Researcher: This site on a Nostocales monooxygenase mixes greasy helical side chains with charged residues and exposed loop backbone. How does a small protein cover the first while satisfying the rest?

The target is MGLKLLQINFPFNGPWGNEMAQAYSELAHKLSETPGLLCKIWIENPNYGETGGIYLFEDTSSLDTFLTEHITRLKSFGIENISAKQFDVNEQLTQITGEKLNWGTFSS

The starting minibinder, 65 residues long, is MKKIKFEVISYFSEPKPDPDDPNILVYPGMARVEDDDGIRYYLIFIKKDKKGNIRIEMRPLTALN

Here is the predicted structure of the unmutated complex.
Amino acid sequence: MGLKLLQINFPFNGPWGNEMAQAYSELAHKLSETPGLLCKIWIENPNYGETGGIYLFEDTSSLDTFLTEHITRLKSFGIENISAKQFDVNEQLTQITGEKLNWGTFSS
Amino acid sequence: MKKIKFEVISYFSEPKPDPDDPNILVYPGMARVEDDDGIRYYLIFIKKDKKGNIRIEMRPLTALN
């Protein structure tokens, strides 16, 4: 069974850091209920003016369902220049380098 | 007297005409609202007509889900 990774990033002018966490906390709780989503790494770079996420999904179907809806919602709020890329996860290699994160618990 | 602090903290894009009324410019962004109950954040659309009248539509951040 192949884990899928979704990389999303887009231009953003804040908030950052603790204020981002405060603003997005309720959204993050709701995202944790997303079918098939195992993890989201929230990413931000104030120097580039860019934010986004690295999402790990159980399968392609869950990723595709989420991606279609999520891109539409981002655009509906005026967010532009969205980069979205999908990757297969090389689980054998990732497990070797993922021991500190207990990577094996994501594979079923 | 209780007060509400409202601050636009971010704009997501340049303003664009409202699809339903091209005489209205729409500014999409985020606001920080502080009152006696604490700090909350909202997605906003600031709609400004040519006379300078402003309306603000607000949504919870979970609308991005």

Modeller: All structures and outcomes here are computed, not measured. The binder's first strand hydrogen-bonds to the target loop at Asn13 and Gly14, several of its side chains surround target Phe77, and its tail lies against the helices.

Researcher: What does F12L/T62R do to the starting design?

Modeller: It gives a large predicted loss. Originally, binder loop residues Phe12 and Thr62 touch target Phe77 and Ile79, and Glu26 and Lys30, respectively. The candidate cannot be placed reliably, and either substitution could be responsible.

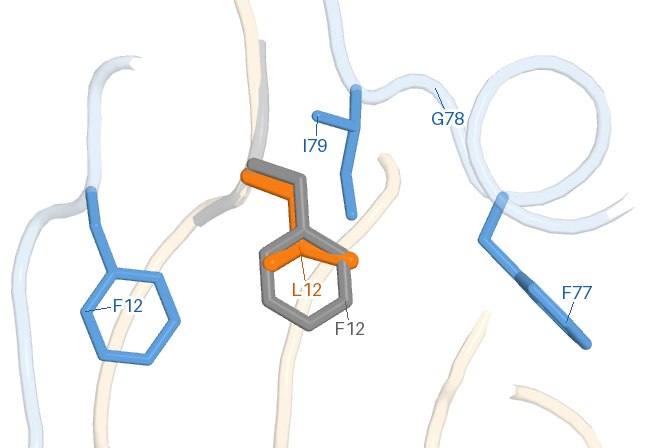
F12L near target Phe77 and Ile79, with the old side chain gray, the new orange and target residues blue. Throughout, dashed lines are the polar contacts of just the one model drawn; the description keeps to bonds found in a majority of the models.

Researcher: And L43A?

Modeller: Predicted binding is essentially unchanged. Alanine on the third strand still reaches target Phe77, so leucine's bulk seems dispensable, although binder Leu64 loses its backbone hydrogen bond to target His70. Leu43 stays.

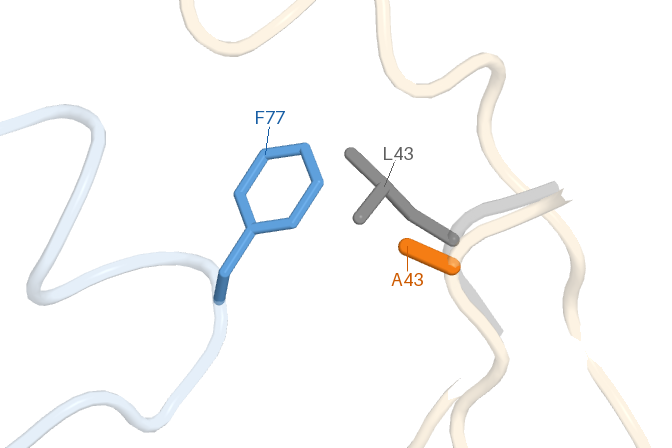
L43A beside target Phe77.

Researcher: What about M30W?

Modeller: It is predicted to destabilize the complex greatly. Met30, on the second strand, rests against target Pro15 and Tyr24. Tryptophan leaves the binding arrangement uncertain, perhaps because its rigid rings cannot fit that space.

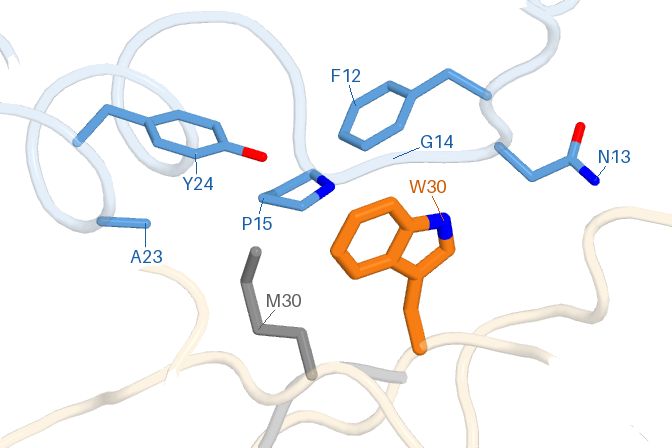
M30W near target Pro15 and Tyr24.

Researcher: How does Y41I/L61I fare?

Modeller: Predicted binding is reduced. Tyr41, on the third strand, lies over target Glu19, Gln22 and Ala23 and hydrogen-bonds to the first two, while tail residue Leu61 meets target Tyr24. Isoleucine cannot make those side-chain bonds, but without a trustworthy pose the cause stays open.

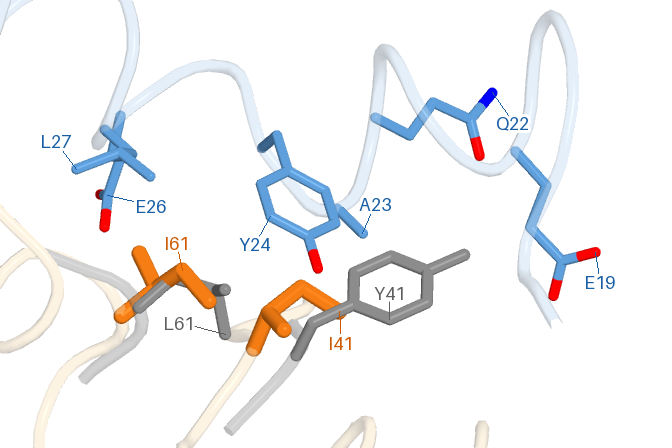
Y41I/L61I by target Glu19, Gln22, Ala23 and Tyr24.

Researcher: And Y41T/R59M?

Modeller: The pair gives a predicted loss. Binder Thr41 touches only target Ala23, while Met59, on the fourth strand, keeps arginine's contact with target Phe77. Threonine is probably too short for tyrosine's hydrogen bonds, though its effect is not isolated.

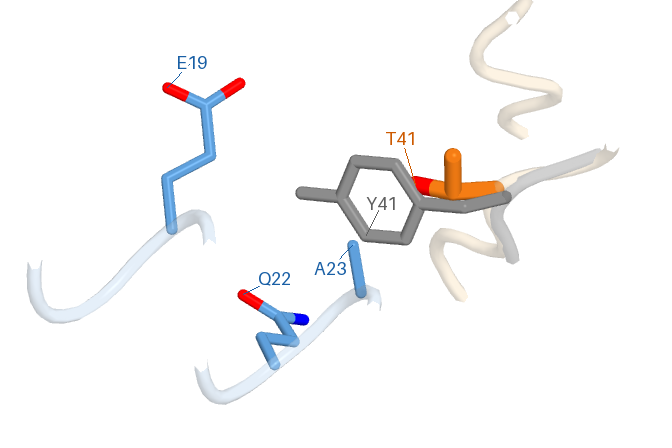
Y41T near target Glu19, Gln22 and Ala23.

Researcher: What happens with S10H/Y41S?

Modeller: Predicted binding is sharply reduced, and no dependable complex emerges. First-strand Ser10 originally hydrogen-bonds to target Asn13 and the Gly14 backbone. Histidine may crowd that loop, while serine lacks the reach of binder Tyr41.

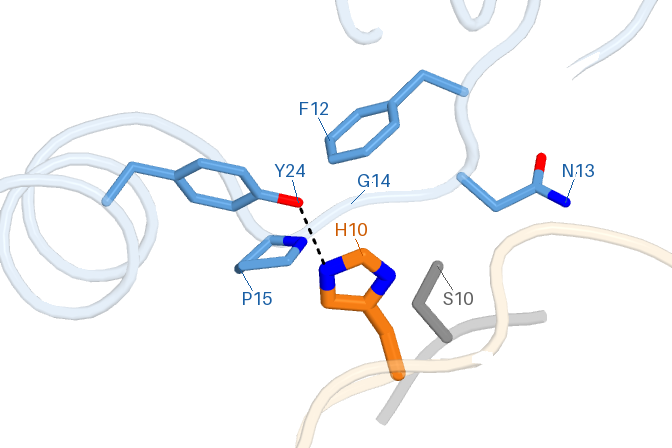
S10H by target Asn13 and Gly14.

Researcher: What of L61K/T62I/A63I/L64M?

Modeller: These are predicted to destabilize the complex. The original tail segment covers target Tyr24, Glu26, Leu27, Lys30 and Phe77. Its new position is unresolved, so no single substitution can be blamed.

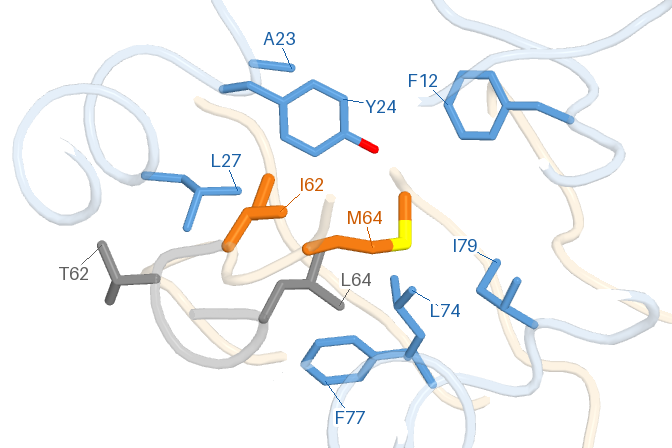
L64M and T62I near target Leu27, Leu74 and Phe77.

Researcher: And F12W/P28L/R32N/N65R?

Modeller: The predicted loss is large. They alter binder Phe12, the Pro28 contact with target Gly78, the Arg32 salt bridge to target Glu19, and the Asn65 contact with target Leu27. Asparagine cannot form that salt bridge, but the docking is too uncertain to apportion blame.

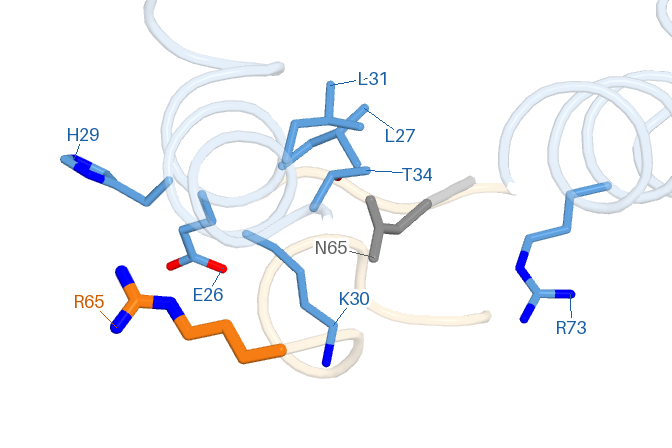
N65R, laid onto the earlier design's pose, near target Leu27, Lys30 and Arg73.

Researcher: How about S10F/F12L/R59F/A63L?

Modeller: Predicted binding is greatly reduced, with no convincing placement. Binder Ser10 loses its hydroxyl, and three side chains around target Phe77 change shape together. Extra hydrophobic bulk may not compensate for lost hydrogen bonding and fit.

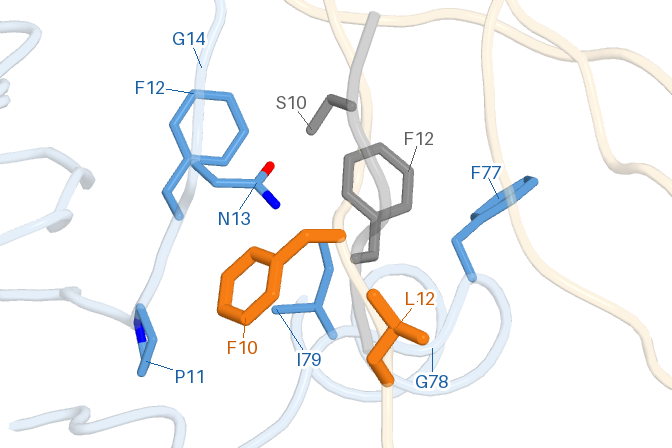
S10F/F12L, laid onto the earlier design's pose, near target Asn13, Gly14 and Phe77.

Researcher: What does L61M do?

Modeller: It brings a predicted gain. Leucine touches target Tyr24, whereas methionine reaches Ala23 as well, plausibly because its unbranched chain follows the helix surface better. This becomes the working design.

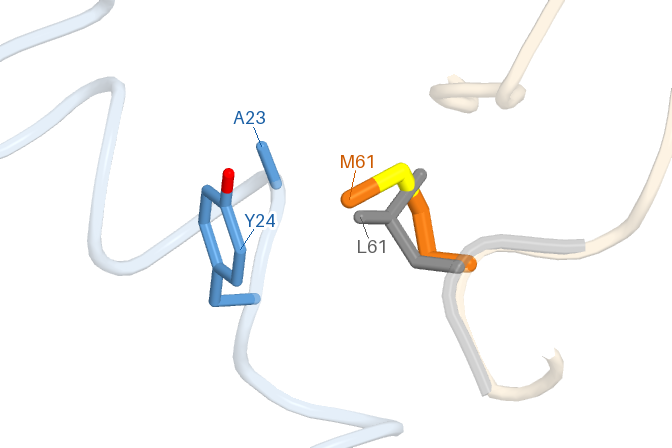
L61M beside target Ala23 and Tyr24.

Researcher: And E14P/R59W on that background?

Modeller: Together they are predicted to stabilize the complex, and both are kept. Binder Trp59 replaces arginine against target Phe77, offering a broad aromatic face. Loop residue Glu14 has no lasting contact, and Pro14 only grazes target Glu80, though it might stiffen the loop or relieve charge repulsion. Either could contribute. Meanwhile, binder Phe12 slips off target Phe77.

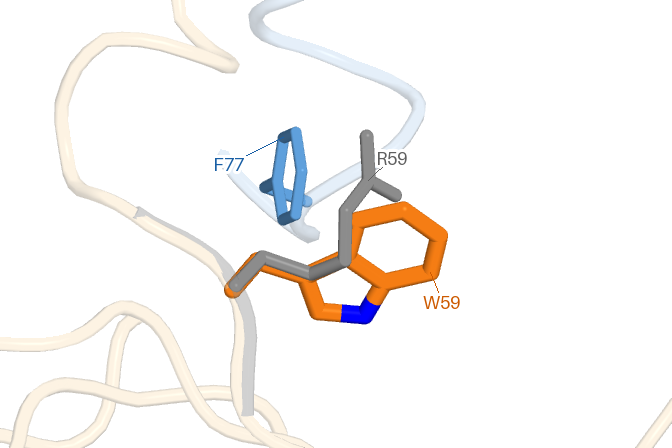
R59W beside target Phe77.

Researcher: What about Y11F/F12K?

Modeller: A large predicted loss follows. Binder Phe11 retains tyrosine's backbone bond to target Asn13. Lys12 still touches target Ile79 and adds a hydrogen bond to the Gly14 backbone, but binder Ser10 loses both of its own. A charge in this greasy spot may disturb the loop pairing, though the substitutions are not separated.

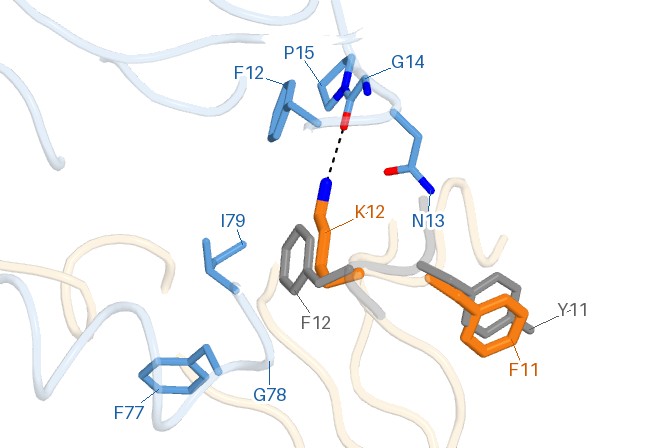
F12K/Y11F near target Asn13, Gly14 and Ile79.

Researcher: And S10Q/K16N/A63V/N65F?

Modeller: They are predicted to destabilize the complex severely. Binder Gln10 bonds to the target loop backbone, Val63 keeps target Phe77, and Phe65 adds Leu31. However, binder Asn16 gives up lysine's salt bridge to target Glu80, and binder Tyr11 and Ser13 lose their bonds to target Asn13 and Gly78. Those polar losses may outweigh the added packing.

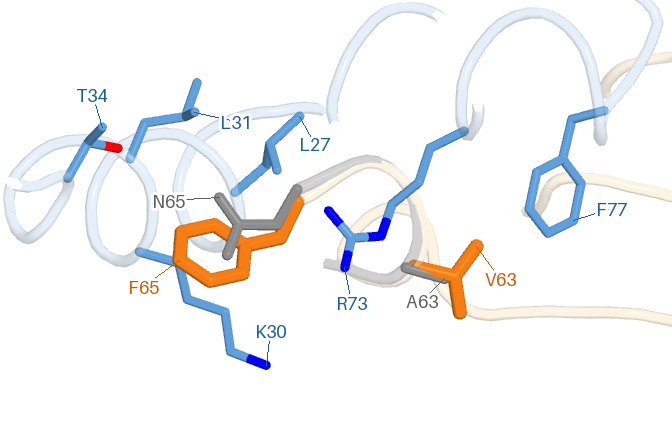
N65F and A63V near target Lys30, Leu31 and Phe77.

Researcher: What does I9V do?

Modeller: Predicted binding stays about the same. On the first strand, isoleucine sits against target Pro15, while the shorter valine merely brushes that area. Binder Tyr41 also loses its bond to target Gln22, apparently at little cost. The working design keeps Ile9.

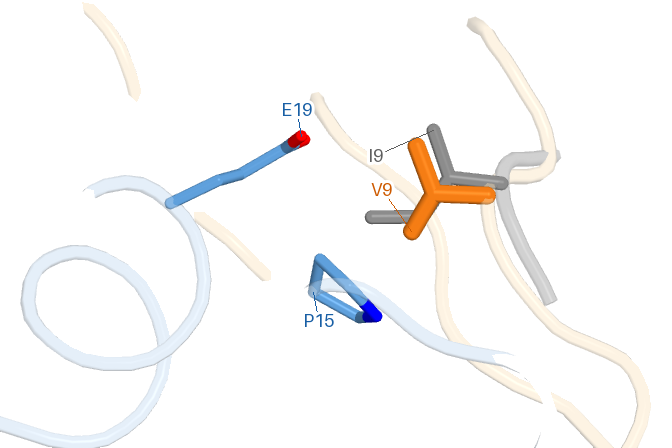
I9V near target Pro15 and Glu19.

Researcher: And M61T?

Modeller: Predicted binding is reduced. Methionine's contact with target Tyr24 disappears, and threonine only skims Ala23, Glu26 and Leu27. Binder Ser10 also loses its bond to target Asn13. This position seems to need a longer nonpolar side chain.

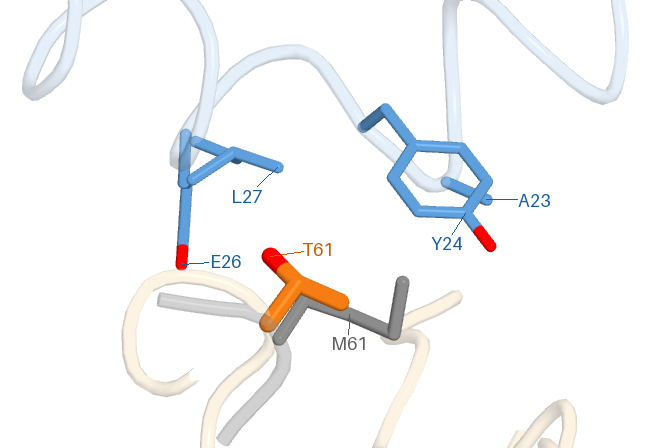
M61T near target Ala23, Tyr24 and Leu27.

Researcher: How does I9V/M30I/F45K/K47Y fare?

Modeller: Predicted binding is improved, and all four are kept. Binder Val9 contacts target Pro15, while Ile30 keeps Tyr24 but releases Pro15. On the third strand, Lys45 preserves phenylalanine's contact with target Phe77 and adds a hydrogen bond to the Ser76 backbone, a pairing suited to its long stem and charged tip. Binder position 47 has no stable contact either way. Binder Phe12 regains target Phe77 and meets the target's own Phe12, while binder Ser10 trades its Asn13 bond for packing. No single substitution can be credited.

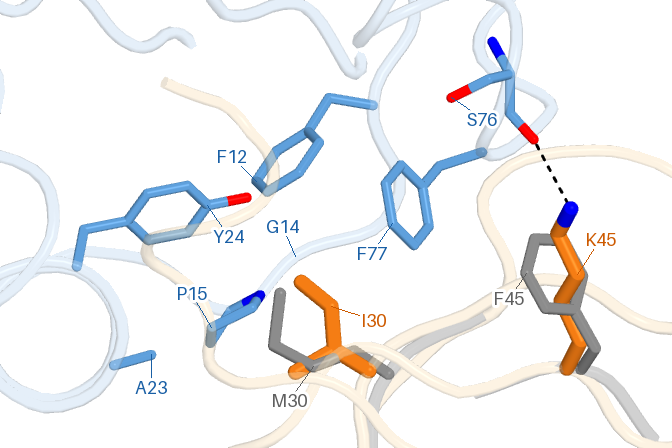
M30I and F45K near target Tyr24, Ser76 and Phe77.

Researcher: Which design is best overall?

Modeller: That one, with a large predicted gain over the start and a confidently modelled interface. It carries I9V/E14P/M30I/F45K/K47Y/R59W/L61M.

Its sequence is MKKIKFEVVSYFSPPKPDPDDPNILVYPGIARVEDDDGIRYYLIKIYKDKKGNIRIEMWPMTALN

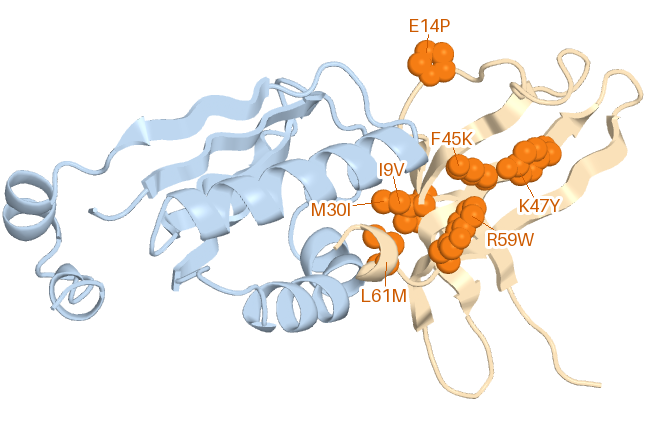
The whole final complex, with the target pale blue, the binder pale orange and side chains differing from the start as orange spheres.

Researcher: What does this target want from a binder?

Modeller: The predictions favor surrounding target Phe77 with binder Phe12, Trp59, the stem of Lys45 and the tail's Ala63 and Leu64, while position 43 tolerates alanine. Target Tyr24 suits methionine at binder position 61 and a medium-sized nonpolar residue at 30.

Around that patch, they favor keeping the binder's polar links: Ser10 and the Tyr11 backbone at the target's Asn13 loop, Ser13 to Gly78, Tyr41 to Glu19 and Gln22, and the salt bridges from Lys16 to Glu80 and Arg32 to Glu19.

The clearest things to avoid are tryptophan at binder position 30 and threonine at 61. Replacing binder Ser10, Phe12 or Tyr41 also accompanies a predicted loss every time, though always alongside other substitutions.